# Reshaping an antibody against an acyl carrier protein

The target, an acyl carrier protein from Hyphomicrobiales: MQLYNIIGKVLGVDPATLSEDSNAQNTPKWDSLRHIEVVFAMESAFHVRFTMPEIASLRNLGDIRKLLLSKNVRLNEPENQRRVA

The starting antibody Fv: VH: QVQLVQSGAEVKETGESLNISCKVSGNSVRFGGNSWVRQMPGNGLEWMGRIYIVISVANYRPSFQGHVTISADKSTSTAYLQWRSLKASDTAMYYCAREVAVVNPSGYLVGIIEIWGQGTMVTVSS VL: EIVMTQSPLTLPVTPGAPASISCRSSQSLLESKGGITFDWYLQKPGQSPQLLIYLISNRYSGVPDRFSGSGSGTDFTLKISRVEAEDVGVYYCMQLYDTADFGQGTRLEIK

Binder residues carry H: or L: for the heavy or light chain, numbered sequentially along each, and target residues have no prefix. All structures and binding effects here are computed, not measured.

The site has a helical face, including Ile6, Val10, Phe40 and Ser44, beside a loop running from His47 to Thr51. Heavy-chain CDR-H1 and CDR-H2 sit on the helices, CDR-H3 reaches across Phe40 to the loop, and CDR-L3 meets His47 and Arg49. Each trial alters the working design, the best so far.

## Trial 1: L:Asp98Tyr

So here's the deal with L:Asp98Tyr: it is predicted to bind about the same. The CDR-L3 aspartate hydrogen-bonds to His47, whereas tyrosine only rests against it. Elsewhere, H:Val110 settles against Arg49, and H:Arg50 no longer sits near that like charge. These shifts may offset the lost bond, and the swap is not kept.

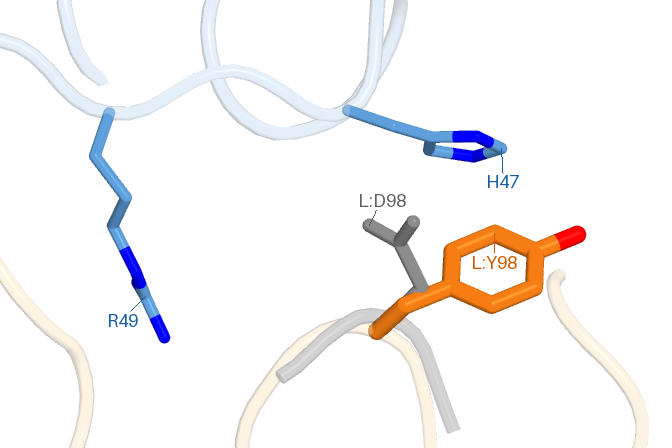
L:Asp98Tyr beside His47 and Arg49, with the old side chain gray, the new one orange and target residues blue. Throughout, dashed lines are the polar contacts of just the one model drawn; the text counts only contacts that most of the models share.

## Trial 2: H:Tyr108Arg

Should the binder carry H:Tyr108Arg, its predicted affinity falls. This CDR-H3 tyrosine lies along Arg49, Phe50 and Thr51, and the arginine variant has no reliable placement. Losing the broad ring may hurt, as may putting a positive charge near Arg49. Tyrosine stays.

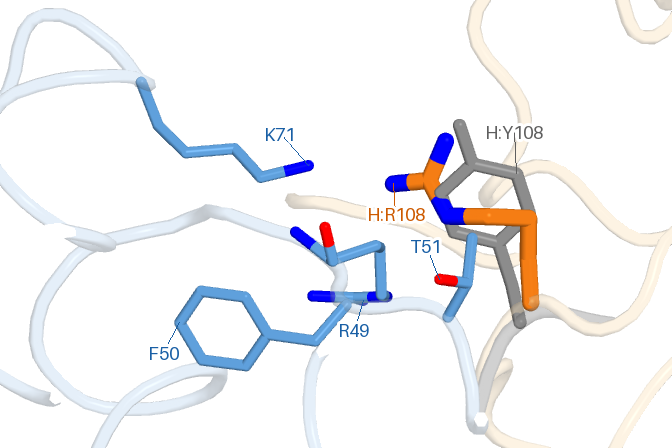
H:Tyr108Arg laid onto the earlier pose, with Arg49, Phe50, Thr51 and Lys71.

## Trial 3: H:Leu109His

With H:Leu109His, the binder is expected to bind less tightly. In CDR-H3, leucine nestles against Phe40, Glu43 and Ile55, while its backbone hydrogen-bonds to Phe50's. Histidine keeps Ile55 but otherwise shifts to Ile36 and Val39, losing that bond, and H:Phe31 lets go of Ile36 and Glu37. A polar ring seems a poor fit for this largely greasy patch, so leucine remains.

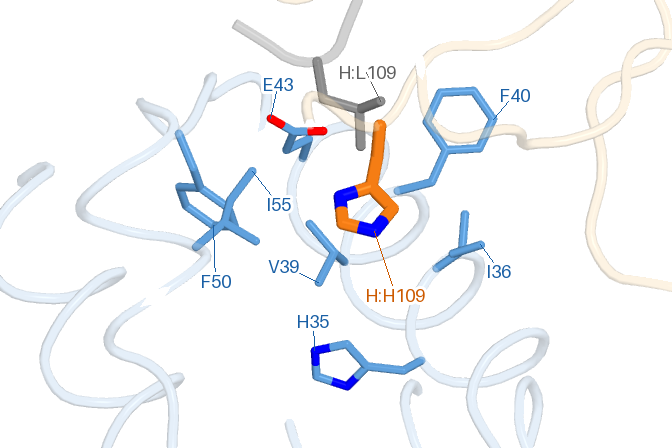
H:Leu109His among target residues including Ile36, Val39, Phe40, Glu43, Phe50 and Ile55.

## Trial 4: H:Gly107Pro and L:Asp98Leu

Together, H:Gly107Pro and L:Asp98Leu probably impair binding severely. The CDR-H3 glycine makes a backbone hydrogen bond with Met52, and the aspartate bonds to His47. The variant's pose is uncertain. Proline restricts the backbone and lacks an amide hydrogen, while leucine's side chain cannot hydrogen-bond. Tyrosine's neutral result at L:98 casts suspicion on proline, but neither swap is isolated. Both are dropped.

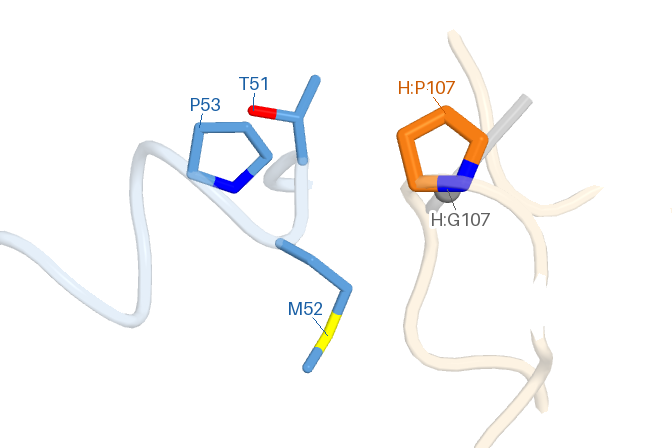
H:Gly107Pro beside Thr51, Met52 and Pro53.

## Trial 5: H:Ile55Met and H:Asn59Gln

Engineered into the working design, H:Ile55Met and H:Asn59Gln loosen predicted binding. Both sit in CDR-H2, where isoleucine fits against Ile6, Lys9 and Ala41, and asparagine just grazes His47. No dependable pose emerges. Flexible methionine may fill the patch less snugly, though glutamine could also be responsible. Neither goes forward.

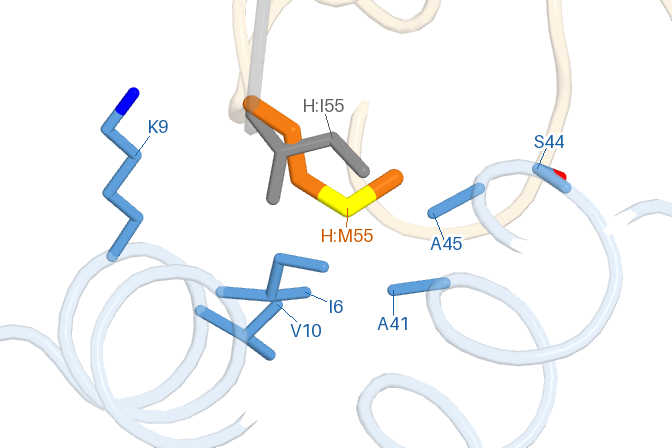
H:Ile55Met laid onto the earlier pose, with Ile6, Lys9, Val10, Ala41, Ser44 and Ala45.

## Trial 6: L:Gly35Ile

The L:Gly35Ile variant is predicted to bind worse. This CDR-L1 glycine only brushes Arg49, and the variant cannot be placed with confidence, so contacts explain little. A branched side chain might crowd the edge of the site or strain the loop. Glycine stays.

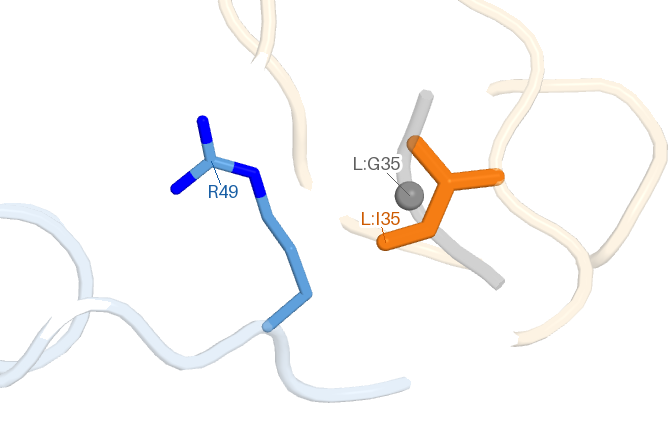
L:Gly35Ile near Arg49.

## Trial 7: H:Ala101Asp and H:Tyr108Phe

Should the binder carry H:Ala101Asp and H:Tyr108Phe, its computed affinity drops steeply. In CDR-H3, alanine touches Phe40 and tyrosine covers Arg49 through Thr51. The variant's position is unresolved. Aspartate would put a charge against a hydrophobic ring, while phenylalanine removes a hydroxyl. The first looks costlier, but their effects cannot be separated, and both are discarded.

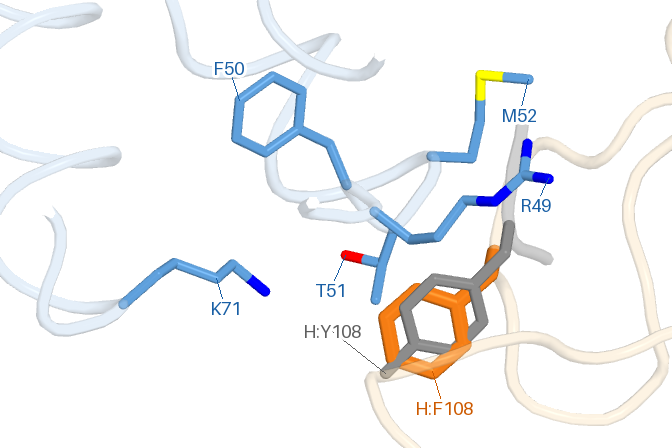
H:Tyr108Phe with Arg49, Phe50, Thr51, Met52 and Lys71.

## Trial 8: H:Tyr108Met

With H:Tyr108Met, the binder is expected to hold on less tightly. Tyrosine's contacts with Arg49 through Thr51 give way to an uncertain pose. Methionine is uncharged, so repulsion cannot explain every loss here, and the missing ring is a plausible common cause. The working design is unchanged.

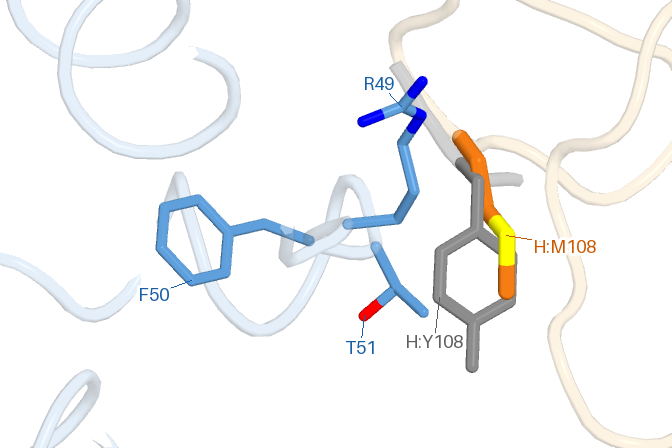
H:Tyr108Met beside Arg49, Phe50 and Thr51.

## Trial 9: H:Tyr108His

H:Tyr108His probably impairs binding. Histidine touches Arg49, Phe50 and Thr51 just as tyrosine does, so its partners don't explain the loss. Perhaps a ring helps hold the pose, but this smaller, more polar one covers the loop less well. Tyrosine is retained.

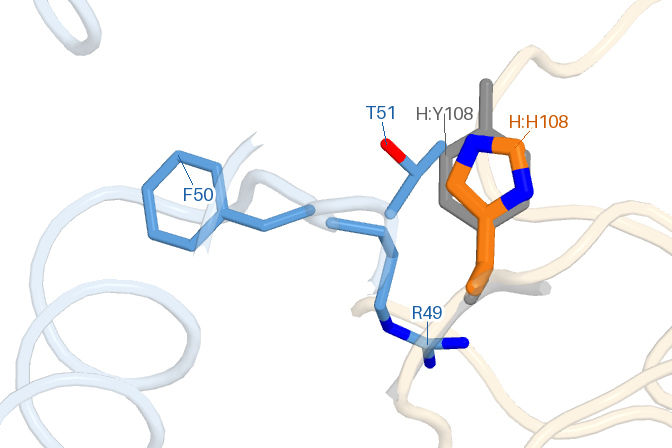
H:Tyr108His against Arg49, Phe50 and Thr51.

## Trial 10: H:Gly32Leu

Engineered into the working design, H:Gly32Leu preserves predicted binding. The CDR-H1 glycine skims Phe40, and leucine makes fuller contact. The hydrophobic pairing is sensible, yet it brings no clear benefit and is not adopted.

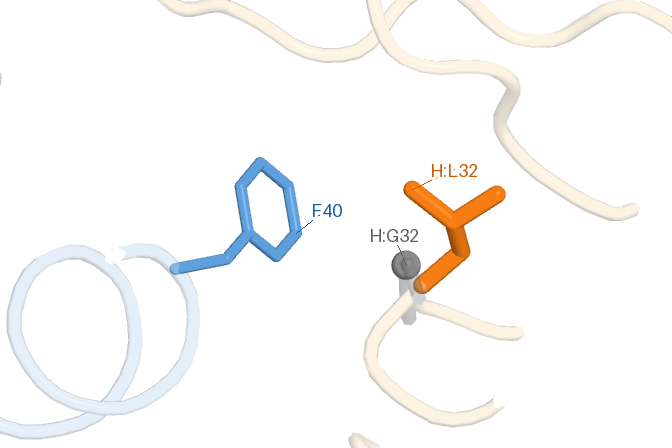
H:Gly32Leu beside Phe40.

## Trial 11: H:Val57Trp and H:Val110Tyr

Here's the deal with H:Val57Trp plus H:Val110Tyr: predicted binding is far worse. H:Val57 in CDR-H2 grazes Ala45, while H:Val110 in CDR-H3 grazes Phe40 and Arg49. With both enlarged, no trustworthy pose appears. Either ring may need more room than is available, and both valines stay.

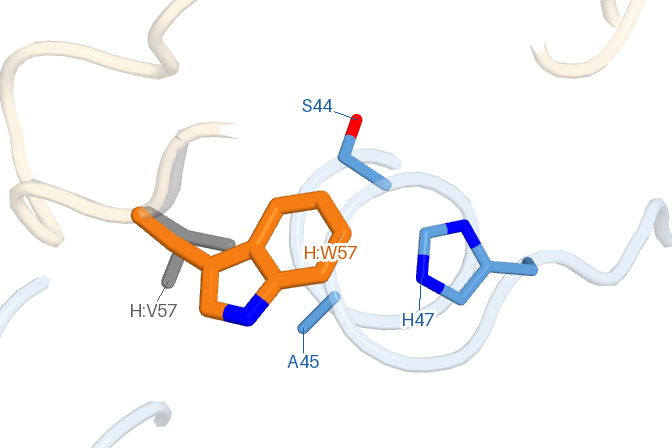
H:Val57Trp laid onto the earlier pose, with Ser44, Ala45 and His47.

## Trial 12: H:Tyr52Asn

Should the binder carry H:Tyr52Asn, its predicted affinity rises. The CDR-H2 tyrosine leans on Phe40, whereas asparagine only lightly touches Phe40, Ala41 and Ser44. H:Arg30 also loses its packing against Glu37, and H:Phe31 against Ile36. The contacts don't explain the gain, though a smaller polar residue may let the helix settle more comfortably. This becomes the working design.

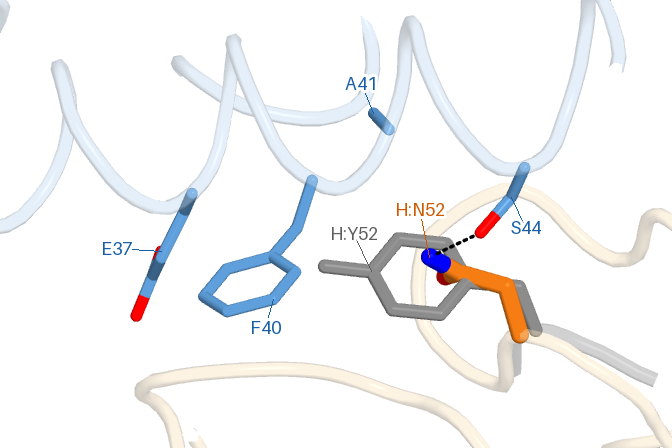
H:Tyr52Asn with Glu37, Phe40, Ala41 and Ser44.

## Trial 13: H:Val54Ile

With H:Val54Ile, the binder is expected to bind just as tightly. Either branched hydrophobe rests against Val10 from CDR-H2, so the extra carbon seems merely tolerated. H:Arg30 gains a hydrogen bond to Val10's backbone without clear benefit. Valine stays.

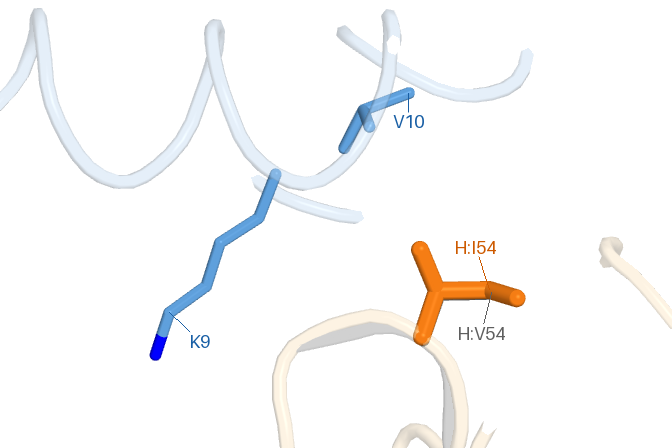
H:Val54Ile beside Lys9 and Val10.

## Trial 14: L:Gly34Asn

L:Gly34Asn probably makes no difference to binding. This CDR-L1 glycine has no lasting target contact, and asparagine only just reaches Arg49. L:Tyr97 gains a hydrogen bond to His47's backbone, but the swap itself seems too peripheral to matter and is not kept.

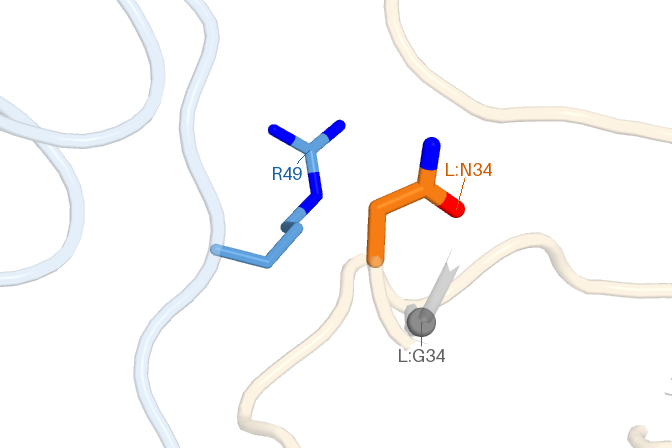
L:Gly34Asn near Arg49.

## Trial 15: H:Val100Thr and H:Gly111Thr

Engineered into the working design, H:Val100Thr and H:Gly111Thr tighten predicted binding. Neither original CDR-H3 residue consistently touches the target. H:Thr100 still doesn't, but H:Thr111 now rests against Phe40. That contact may help, as may a change in the loop's shape, so the credit belongs to the pair. Both are kept.

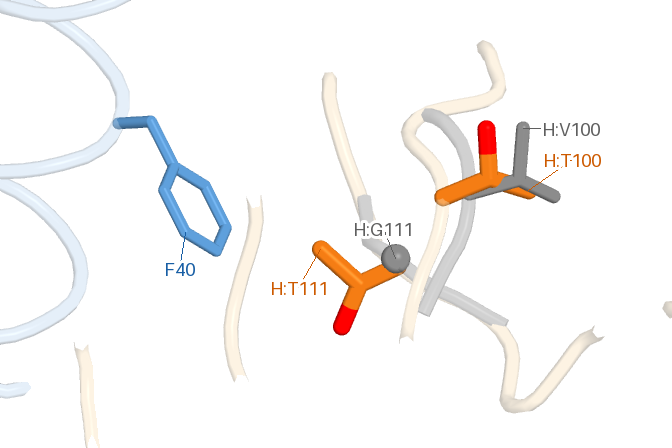
H:Gly111Thr and H:Val100Thr, shown with Phe40.

## The final design

The best design combines H:Tyr52Asn, H:Val100Thr and H:Gly111Thr: VH: QVQLVQSGAEVKETGESLNISCKVSGNSVRFGGNSWVRQMPGNGLEWMGRINIVISVANYRPSFQGHVTISADKSTSTAYLQWRSLKASDTAMYYCARETAVVNPSGYLVTIIEIWGQGTMVTVSS VL: EIVMTQSPLTLPVTPGAPASISCRSSQSLLESKGGITFDWYLQKPGQSPQLLIYLISNRYSGVPDRFSGSGSGTDFTLKISRVEAEDVGVYYCMQLYDTADFGQGTRLEIK

It is predicted to bind far better than the start, with moderate confidence in the modeled interface. Here H:Asn52 hydrogen-bonds to Ser44, and L:Asp98 forms a salt bridge with Arg49.

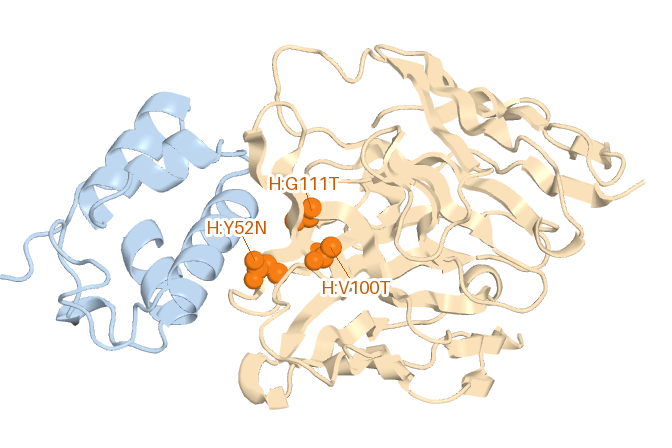
The final complex, with the target pale blue, the binder pale orange and changed side chains as orange spheres.

## What this target wants

Along the target's loop, the predictions favor tyrosine at H:108 over arginine, methionine or histidine. They also favor leucine at H:109, and designs that keep the backbone bonds from H:Gly107 to Met52 and H:Leu109 to Phe50. L:Tyr97 and L:Asp98 hold His47 and Arg49, though L:98 tolerates tyrosine.

On the helices, the favored design places H:Phe31 against Leu33 and Glu37, and branched hydrophobes at H:54 and H:55 against Val10 and Ile6. Around Phe40 and Ser44, it uses compact, uncharged residues: asparagine at H:52 and threonine at H:111, the latter tested only alongside H:Thr100.

The predictions argue against histidine at H:109 and isoleucine at L:35. From paired swaps alone, they also suggest caution with proline at H:107, a charge at H:101, longer side chains at H:55 and H:59, and large rings at H:57 and H:110.